A single phenylalanine, the only one in the chain, sits near the end of this target's last helix, at one edge of a strip of leucines and isoleucines bordered by charged residues. The target is an ArsR family transcriptional regulator from Actinomycetes, and the binder is a 76-residue minibinder that meets it mainly with its second and third helices.

Target sequence: MTRNTEGRSGEAHAALAHVTRSEILNYLKDKDYVRAGQIAEDLGIANSTLSGHLKVMKSAGLLVSRQQGTEVQYRANLSTIEDLILSLKSFLTR

Starting binder: SEEEQAAKEAIVAATPPRDLLSVAIKLIISVIKSIERAPGGRKGLSKRTKRILLFKLDVAQMLVSKHKRVQKARRQ

Predicted structure:
Amino acid sequence: MTRNTEGRSGEAHAALAHVTRSEILNYLKDKDYVRAGQIAEDLGIANSTLSGHLKVMKSAGLLVSRQQGTEVQYRANLSTIEDLILSLKSFLTR
Amino acid sequence: SEEEQAAKEAIVAATPPRDLLSVAIKLIISVIKSIERAPGGRKGLSKRTKRILLFKLDVAQMLVSKHKRVQKARRQ
């Protein structure tokens, strides 16, 4: 996976600006990999709705995914959150 | 300043371990929304507002760092 830190931080910015996506990230904050169906069940979100949010968050680097059989699992990517903090600080100090 | 550093440390110390990342995320979102609302982006932010936003980001960084340490300790 290749990414530009500036571009990834901009995508993370947009991805976190949605209440449902911040809830997903908060749910995953202290967990290892969790399958998409379990996330949907625990948060009370329709699978199709969750699938859209997970795709956006993964593309932004906020989540890391892995394939486990027929289902995808996700965990939070704290490195992306740290990079976002640094990018925002840099933006504010230029 | 020493006063600002003490205030940051007090916020982190007062944050329960289970809330560390959630509070950090709320601070980050608050900063993002403040930037989005500023006319002209960064240039529309006053010096005072930038100081406040940087304070929030410093606290968020400390909270994430502590969260990582707490999570590492739990996995032992």

All structures and binding outcomes here are computed, and none has been checked by experiment. Each round makes its mutations in the binder, starting from the best design so far.

## Round 1: Ile25→Val + Val64→Lys

Ile25, on the binder's second helix, rests against the target's Leu25, and Val64, on the third, meets Glu82. The variant scores below the start and is set aside. Val25 keeps its contact and Lys64 forms a salt bridge with Glu82, but the binder's Lys68 loses its own bridge to that glutamate. The new lysine seems merely to displace an existing partner.

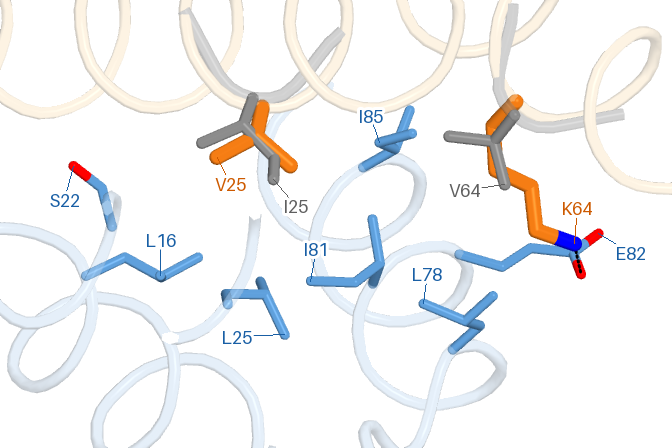
Ile25→Val + Val64→Lys near the target's Leu25 and Glu82, with old side chains in gray, new ones in orange and target residues in blue. In every panel, a dashed line is a polar contact in that particular model; the discussion ignores those that don't recur across predictions.

## Round 2: Leu53→Met + Leu57→Tyr

Both leucines lie on the third helix, where Leu53 touches the target's Leu92 and Leu57 nestles among Ile85, Leu88 and Lys89. This pair is predicted to weaken binding greatly. Met53 still reaches Leu92, but Tyr57 shifts to Leu88 and Leu92, and the binder's Ile32 and Ile35 lose hydrophobic contacts. The ring is probably too bulky here and crowds the neighboring helix.

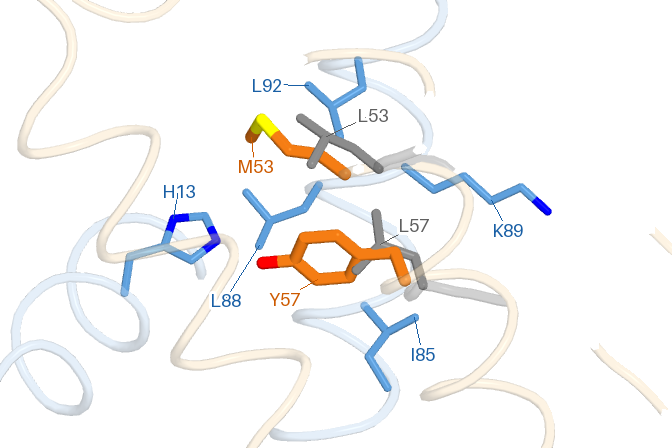
Leu53→Met + Leu57→Tyr beside the target's Ile85, Leu88, Lys89 and Leu92.

## Round 3: Arg18→Glu + Ser22→Glu

Early in the second helix, Arg18 only grazes the target's Lys29, while Ser22 brushes Asn26 and Lys29. The variant comes out ahead in the prediction and becomes the best design so far. Glu18 hydrogen-bonds to Lys29 through its backbone, and Glu22 settles against Asn26. The binder's Ile29 and His67 also gain packing on the target's Leu16 and Lys29, respectively. Negative charge plausibly suits the area around that lysine, though neither mutation can be credited alone.

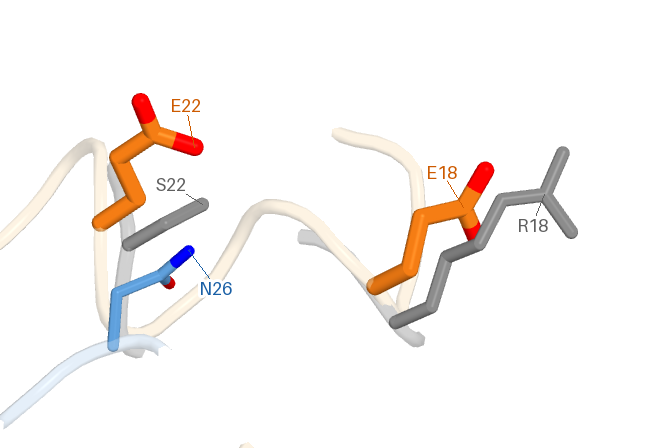
Arg18→Glu + Ser22→Glu with the target's Asn26.

## Round 4: Ile35→Met + Leu53→Ile

Ile35, on the second helix, covers the target's Phe91 and Leu92, and Leu53 also meets Leu92. The prediction is essentially unchanged, so neither mutation is kept. Met35 now touches Leu88 and Phe91, and Ile53 stays on Leu92. The binder's Ile32 loses Leu88, and its Glu36 loses a hydrogen bond to the target's His13. This patch appears to tolerate some reshuffling of hydrophobic side chains.

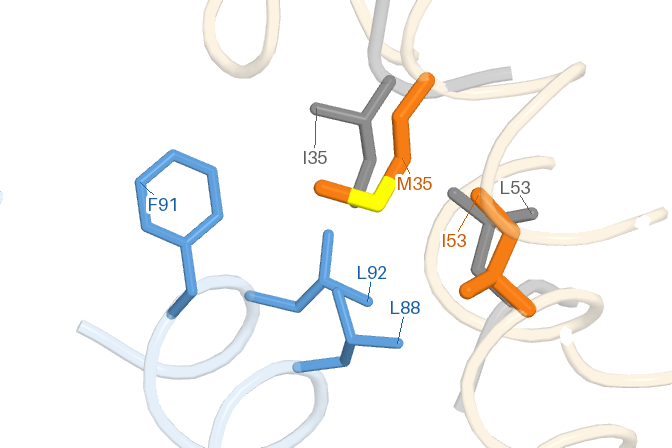
Ile35→Met + Leu53→Ile by the target's Leu88, Phe91 and Leu92.

## Round 5: Glu36→Gln + Arg42→Pro

Glu36 hydrogen-bonds to the target's His13. Arg42, in the binder's loop, lies against the target's Phe91 and Arg94 and bonds to the Phe91 backbone. The variant scores about level with the best design so far, which stays in place. Gln36 preserves the bond to His13, suggesting that the charge is dispensable. Pro42 retains only the packing on Phe91, so the arginine's other contacts may add little.

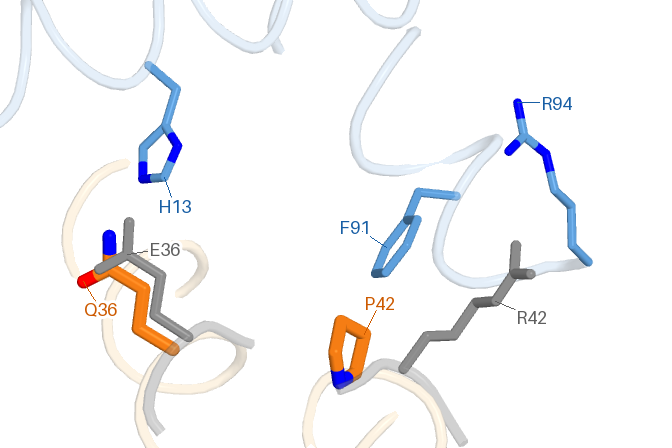
Glu36→Gln + Arg42→Pro with the target's His13, Phe91 and Arg94.

## Round 6: Ala60→Leu + Gln71→His

On the third helix, Ala60 hardly reaches the target's Ile85, and Gln71 leans on Asp30. By the model, the variant is less likely to bind. Leu60 now presses on Ile85, but the binder's Ile28 loses that contact, and His71 finds no lasting partner. Second-helix contacts rearrange too, with Glu18 losing its bond to the target's Lys29. The larger leucine may be competing for occupied space.

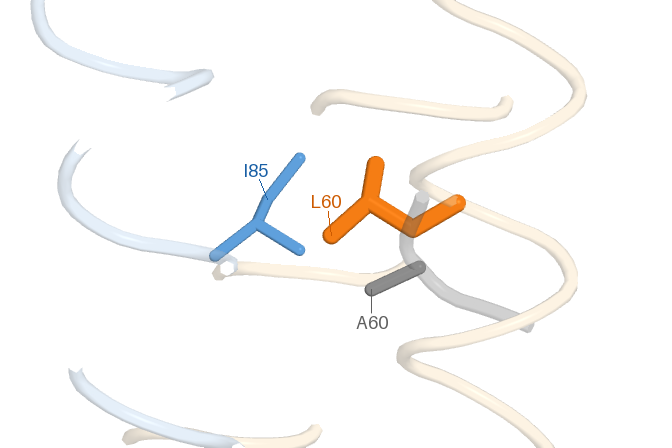
Ala60→Leu next to the target's Ile85.

## Round 7: Glu18→Leu + Ser65→Asp

Glu18 bonds through its backbone to the target's Lys29, while Ser65, on the third helix, skims Glu82. Together the mutations are predicted to weaken binding. Leu18 makes only a glancing contact with the target's Asp30, and the binder's His67 lets go of Lys29. Asp65 puts a negative charge beside Glu82. That repulsion and the looser hold on Lys29 probably outweigh the contacts gained elsewhere.

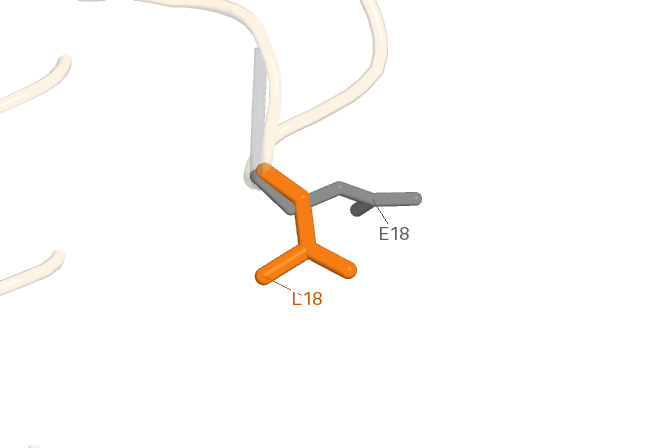
Glu18→Leu, with the old binder overlaid on the new pose and no target residue near enough to draw.

## Round 8: Ser65→His + His67→Phe

Ser65 is just within reach of the target's Glu82. Nearby, the binder's His67 rests on the target's Lys29 and hydrogen-bonds to its backbone. This design comes out behind in the prediction. His65 makes no stable contact, while Phe67 lies against Lys29 and Leu78 but cannot supply the hydrogen bond. The binder's Glu18 also loses its bond to Lys29, so extra hydrophobic contact seems a poor trade here.

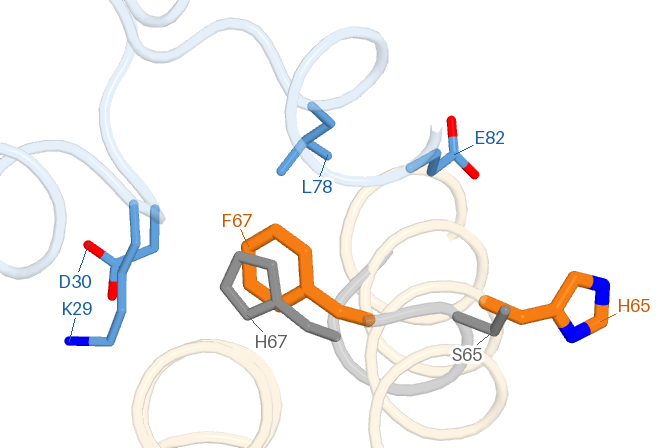
Ser65→His + His67→Phe among the target's Lys29, Asp30, Leu78 and Glu82.

## Round 9: His67→Phe + Arg74→Lys

His67, bonded to the backbone of the target's Lys29, now changes alongside Arg74, which lightly brushes Asp30. The result scores below the best design so far. Phe67 spreads over Lys29, Asp30 and Leu78, and Lys74 has no consistent partner. The hydrogen bonds from binder positions 18 and 67 vanish again, pointing to the shared phenylalanine without proving it responsible.

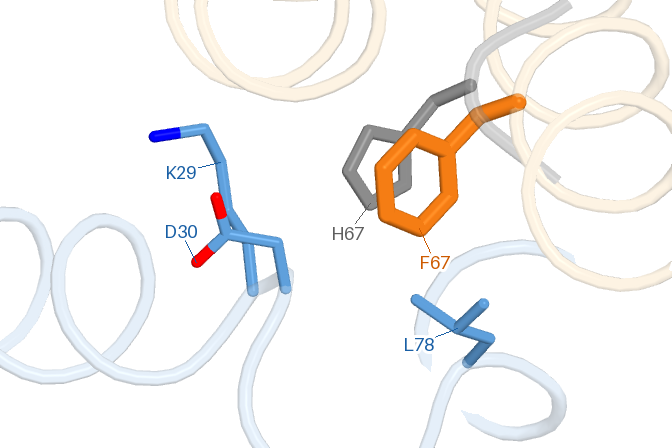
His67→Phe with the target's Lys29, Asp30 and Leu78.

## Round 10: Ile32→Val + Asp58→Val

Ile32, on the second helix, touches the target's His13 and Leu88, and Asp58, on the third, forms a salt bridge with Lys89. The model rates this variant less likely to bind. Val32 keeps both partners, but Val58 scarcely meets Lys89. The binder's Glu18 and Glu36 lose their hydrogen bonds, and Leu57 slips off the target's Ile85. The missing salt bridge is a likely cause, although the shorter side chain at 32 may contribute.

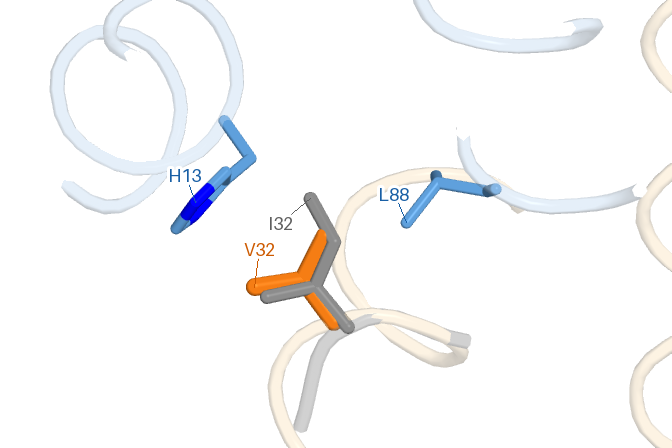
Ile32→Val beside the target's His13 and Leu88.

## Round 11: Ile35→Tyr + Arg42→Val

Ile35 sits on the target's Phe91 and Leu92, while Arg42 engages Phe91 and Arg94. Predicted binding holds about steady, and the pair is not carried forward. Tyr35 contacts Leu88, Phe91 and Leu92 and hydrogen-bonds to the Leu88 backbone, while Val42 touches only Phe91. The binder's Glu36 and Leu54 lose their links to the target's His13 and Thr93. There seems to be room for a ring at 35, with gains and losses roughly cancelling.

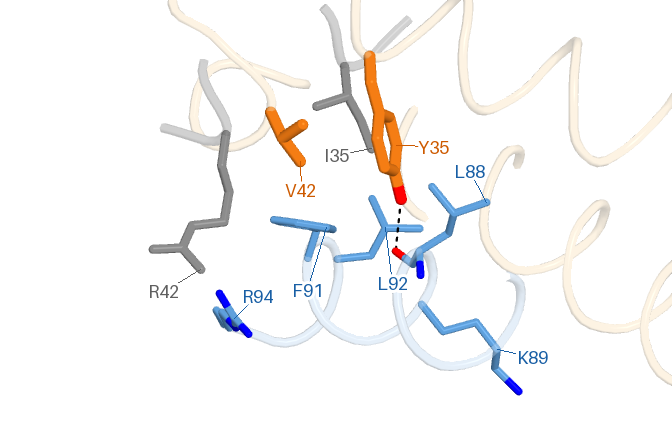
Ile35→Tyr + Arg42→Val around the target's Leu88, Phe91, Leu92 and Arg94.

## Round 12: Glu22→Leu + His67→Trp

Glu22 lies against the target's Asn26, and His67 holds Lys29. In the prediction, this variant falls behind. Leu22 still meets Asn26 and Trp67 covers Lys29 and Leu78, but binder positions 18 and 67 no longer hydrogen-bond to Lys29. Tryptophan can donate such a bond, yet its larger ring may put the donor out of position. Removing the charge at 22 could also matter.

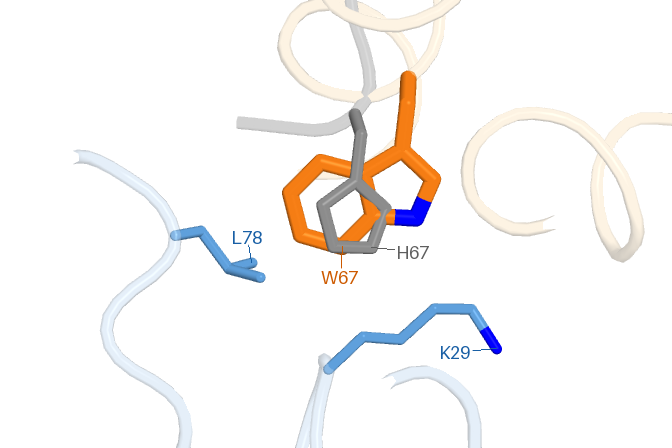
His67→Trp near the target's Lys29 and Leu78.

## Round 13: Glu22→Lys + Arg42→Gly

Glu22 contacts the target's Asn26, and Arg42 reaches Phe91 and Arg94 at the other end of the site. The mutations are predicted to weaken binding. Lys22 and Gly42 keep only faint contact with Asn26 and Phe91, respectively. Since proline and valine are tolerated at 42, suspicion falls on the positive charge near the target's Lys29, though glycine also gives up the Phe91 packing that both of those retain.

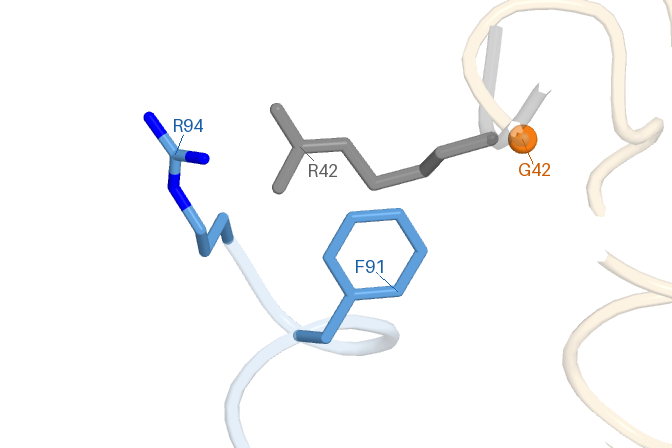
Arg42→Gly with the target's Phe91 and Arg94.

## Round 14: Leu21→Ile + Gln71→Glu

Leu21, on the second helix, touches the target's Lys29 and Leu78, and Gln71 rests on Asp30. The variant scores above the best design so far and replaces it. Ile21 keeps only Lys29, and Glu71 stays against Asp30 despite their like charges, so the local contacts do not explain the gain. Elsewhere, the binder's Ile25 and Ile28 reach the target's Leu16 in place of Ile29, and the Glu22 backbone bonds to the target's Asn26. The second helix may be seating better.

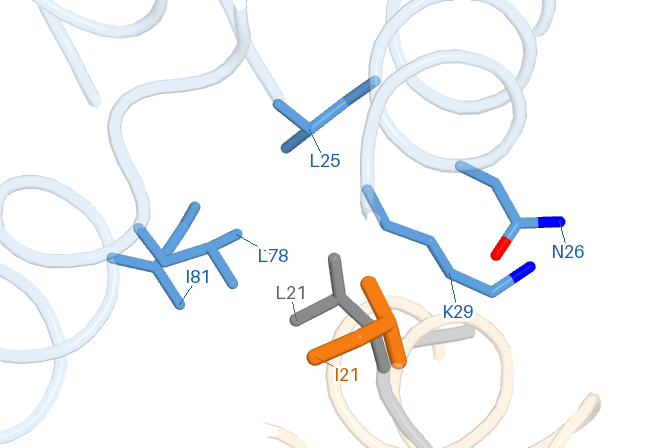
Leu21→Ile among the target's Leu25, Asn26, Lys29, Leu78 and Ile81.

## Round 15: Leu57→Ala + His67→Glu

Leu57 fills the space among the target's Ile85, Leu88 and Lys89, while His67 bonds to the Lys29 backbone. By the model, this design is far less likely to bind. Ala57 reaches only Lys89. Glu67 swaps the backbone bond for a salt bridge with Lys29, and the binder's Glu18 and Arg74 lose hydrogen bonds to Lys29 and Asp30. The new bridge probably cannot offset those losses and a gap in the hydrophobic center.

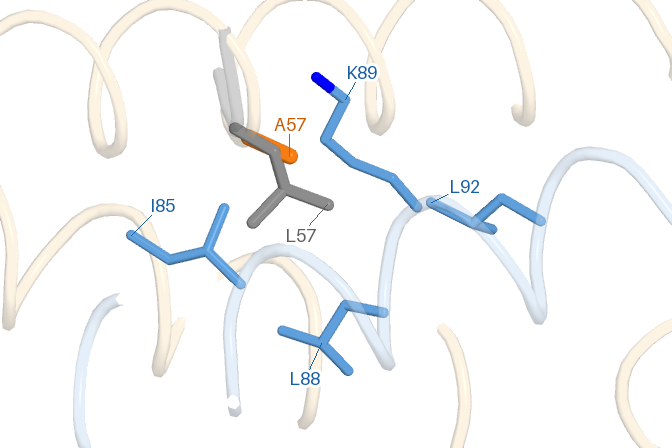
Leu57→Ala facing the target's Ile85, Leu88, Lys89 and Leu92.

## Round 16: Ile28→Met + Leu54→Val

Ile28, on the second helix, meets the target's Leu16, Leu84 and Ile85, and Leu54, on the third, spans Lys89, Leu92 and Thr93. The prediction is close to a tie, and the best design so far stands. Met28 adds the target's Ile81, whereas Val54 keeps only Leu92, and the binder's Glu36 and Leu57 give up contacts. Extra reach at one position may balance the losses.

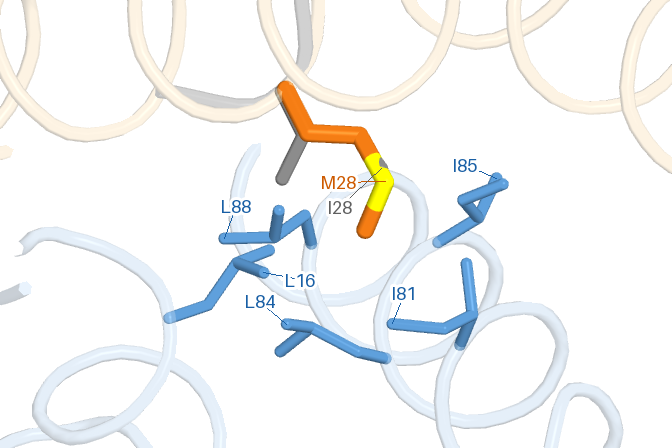
Ile28→Met with the target's Leu16, Ile81, Leu84 and Ile85.

## Round 17: Ile25→Met + His67→Trp

Ile25 lies on the target's Leu16 and Leu25, and His67 grips Lys29. The variant comes out far behind in the prediction. Met25 extends to the target's Ser22 and Asn26 as well, and Trp67 touches Lys29 and Asp30. However, the hydrogen bonds from binder positions 18, 22 and 67 all disappear. The two larger side chains may together push this polar edge out of alignment.

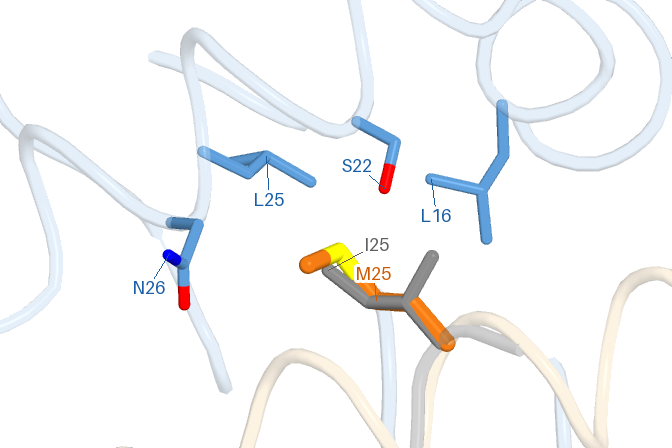
Ile25→Met beside the target's Leu16, Ser22, Leu25 and Asn26.

## What this target asks of a binder

The best design overall comes from round 14. It carries Arg18→Glu + Leu21→Ile + Ser22→Glu + Gln71→Glu, scores far above the start and has a confidently predicted interface.

Final binder: SEEEQAAKEAIVAATPPEDLIEVAIKLIISVIKSIERAPGGRKGLSKRTKRILLFKLDVAQMLVSKHKRVEKARRQ

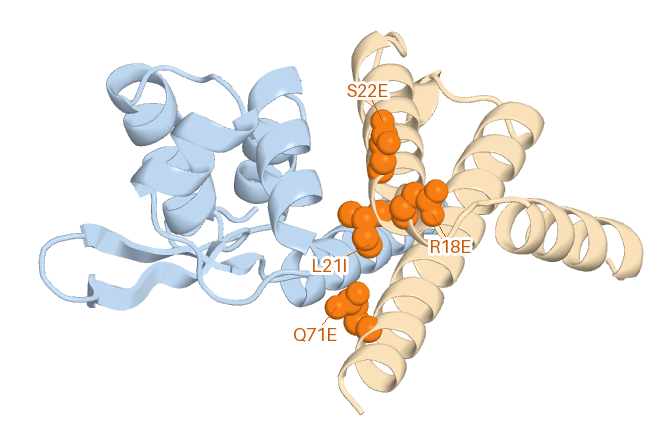
The final complex, with the target in pale blue, the binder in pale orange and side chains that differ from the start as orange spheres.

The predictions favor a center of medium-sized hydrophobic side chains. The binder's Ile25, Ile28, Ile32 and Ile35, together with Leu53, Leu54 and Leu57, cover the target from Leu16 and Leu25 across to Phe91 and Leu92. Position 57 looks especially suited to leucine, since designs with tyrosine or alanine there both fall far behind. Positions 28, 35 and 54 accept some other hydrophobic shapes, and loop position 42 tolerates replacements that still reach Phe91.

Around that center, the predictions favor well-placed polar partners: glutamates at 18 and 22 near the target's Asn26 and Lys29, histidine at 67 for the Lys29 backbone, Asp58 opposite the target's Lys89, and Lys68 opposite its Glu82. They argue against large aromatics or glutamate at 67, a rival lysine at 64, added bulk at 60 and a positive charge at 22. Because every mutation arrives in a pair, these preferences are inferences, but extra contact repeatedly scores lower when it comes at the cost of the hydrogen bonds to the target's Lys29.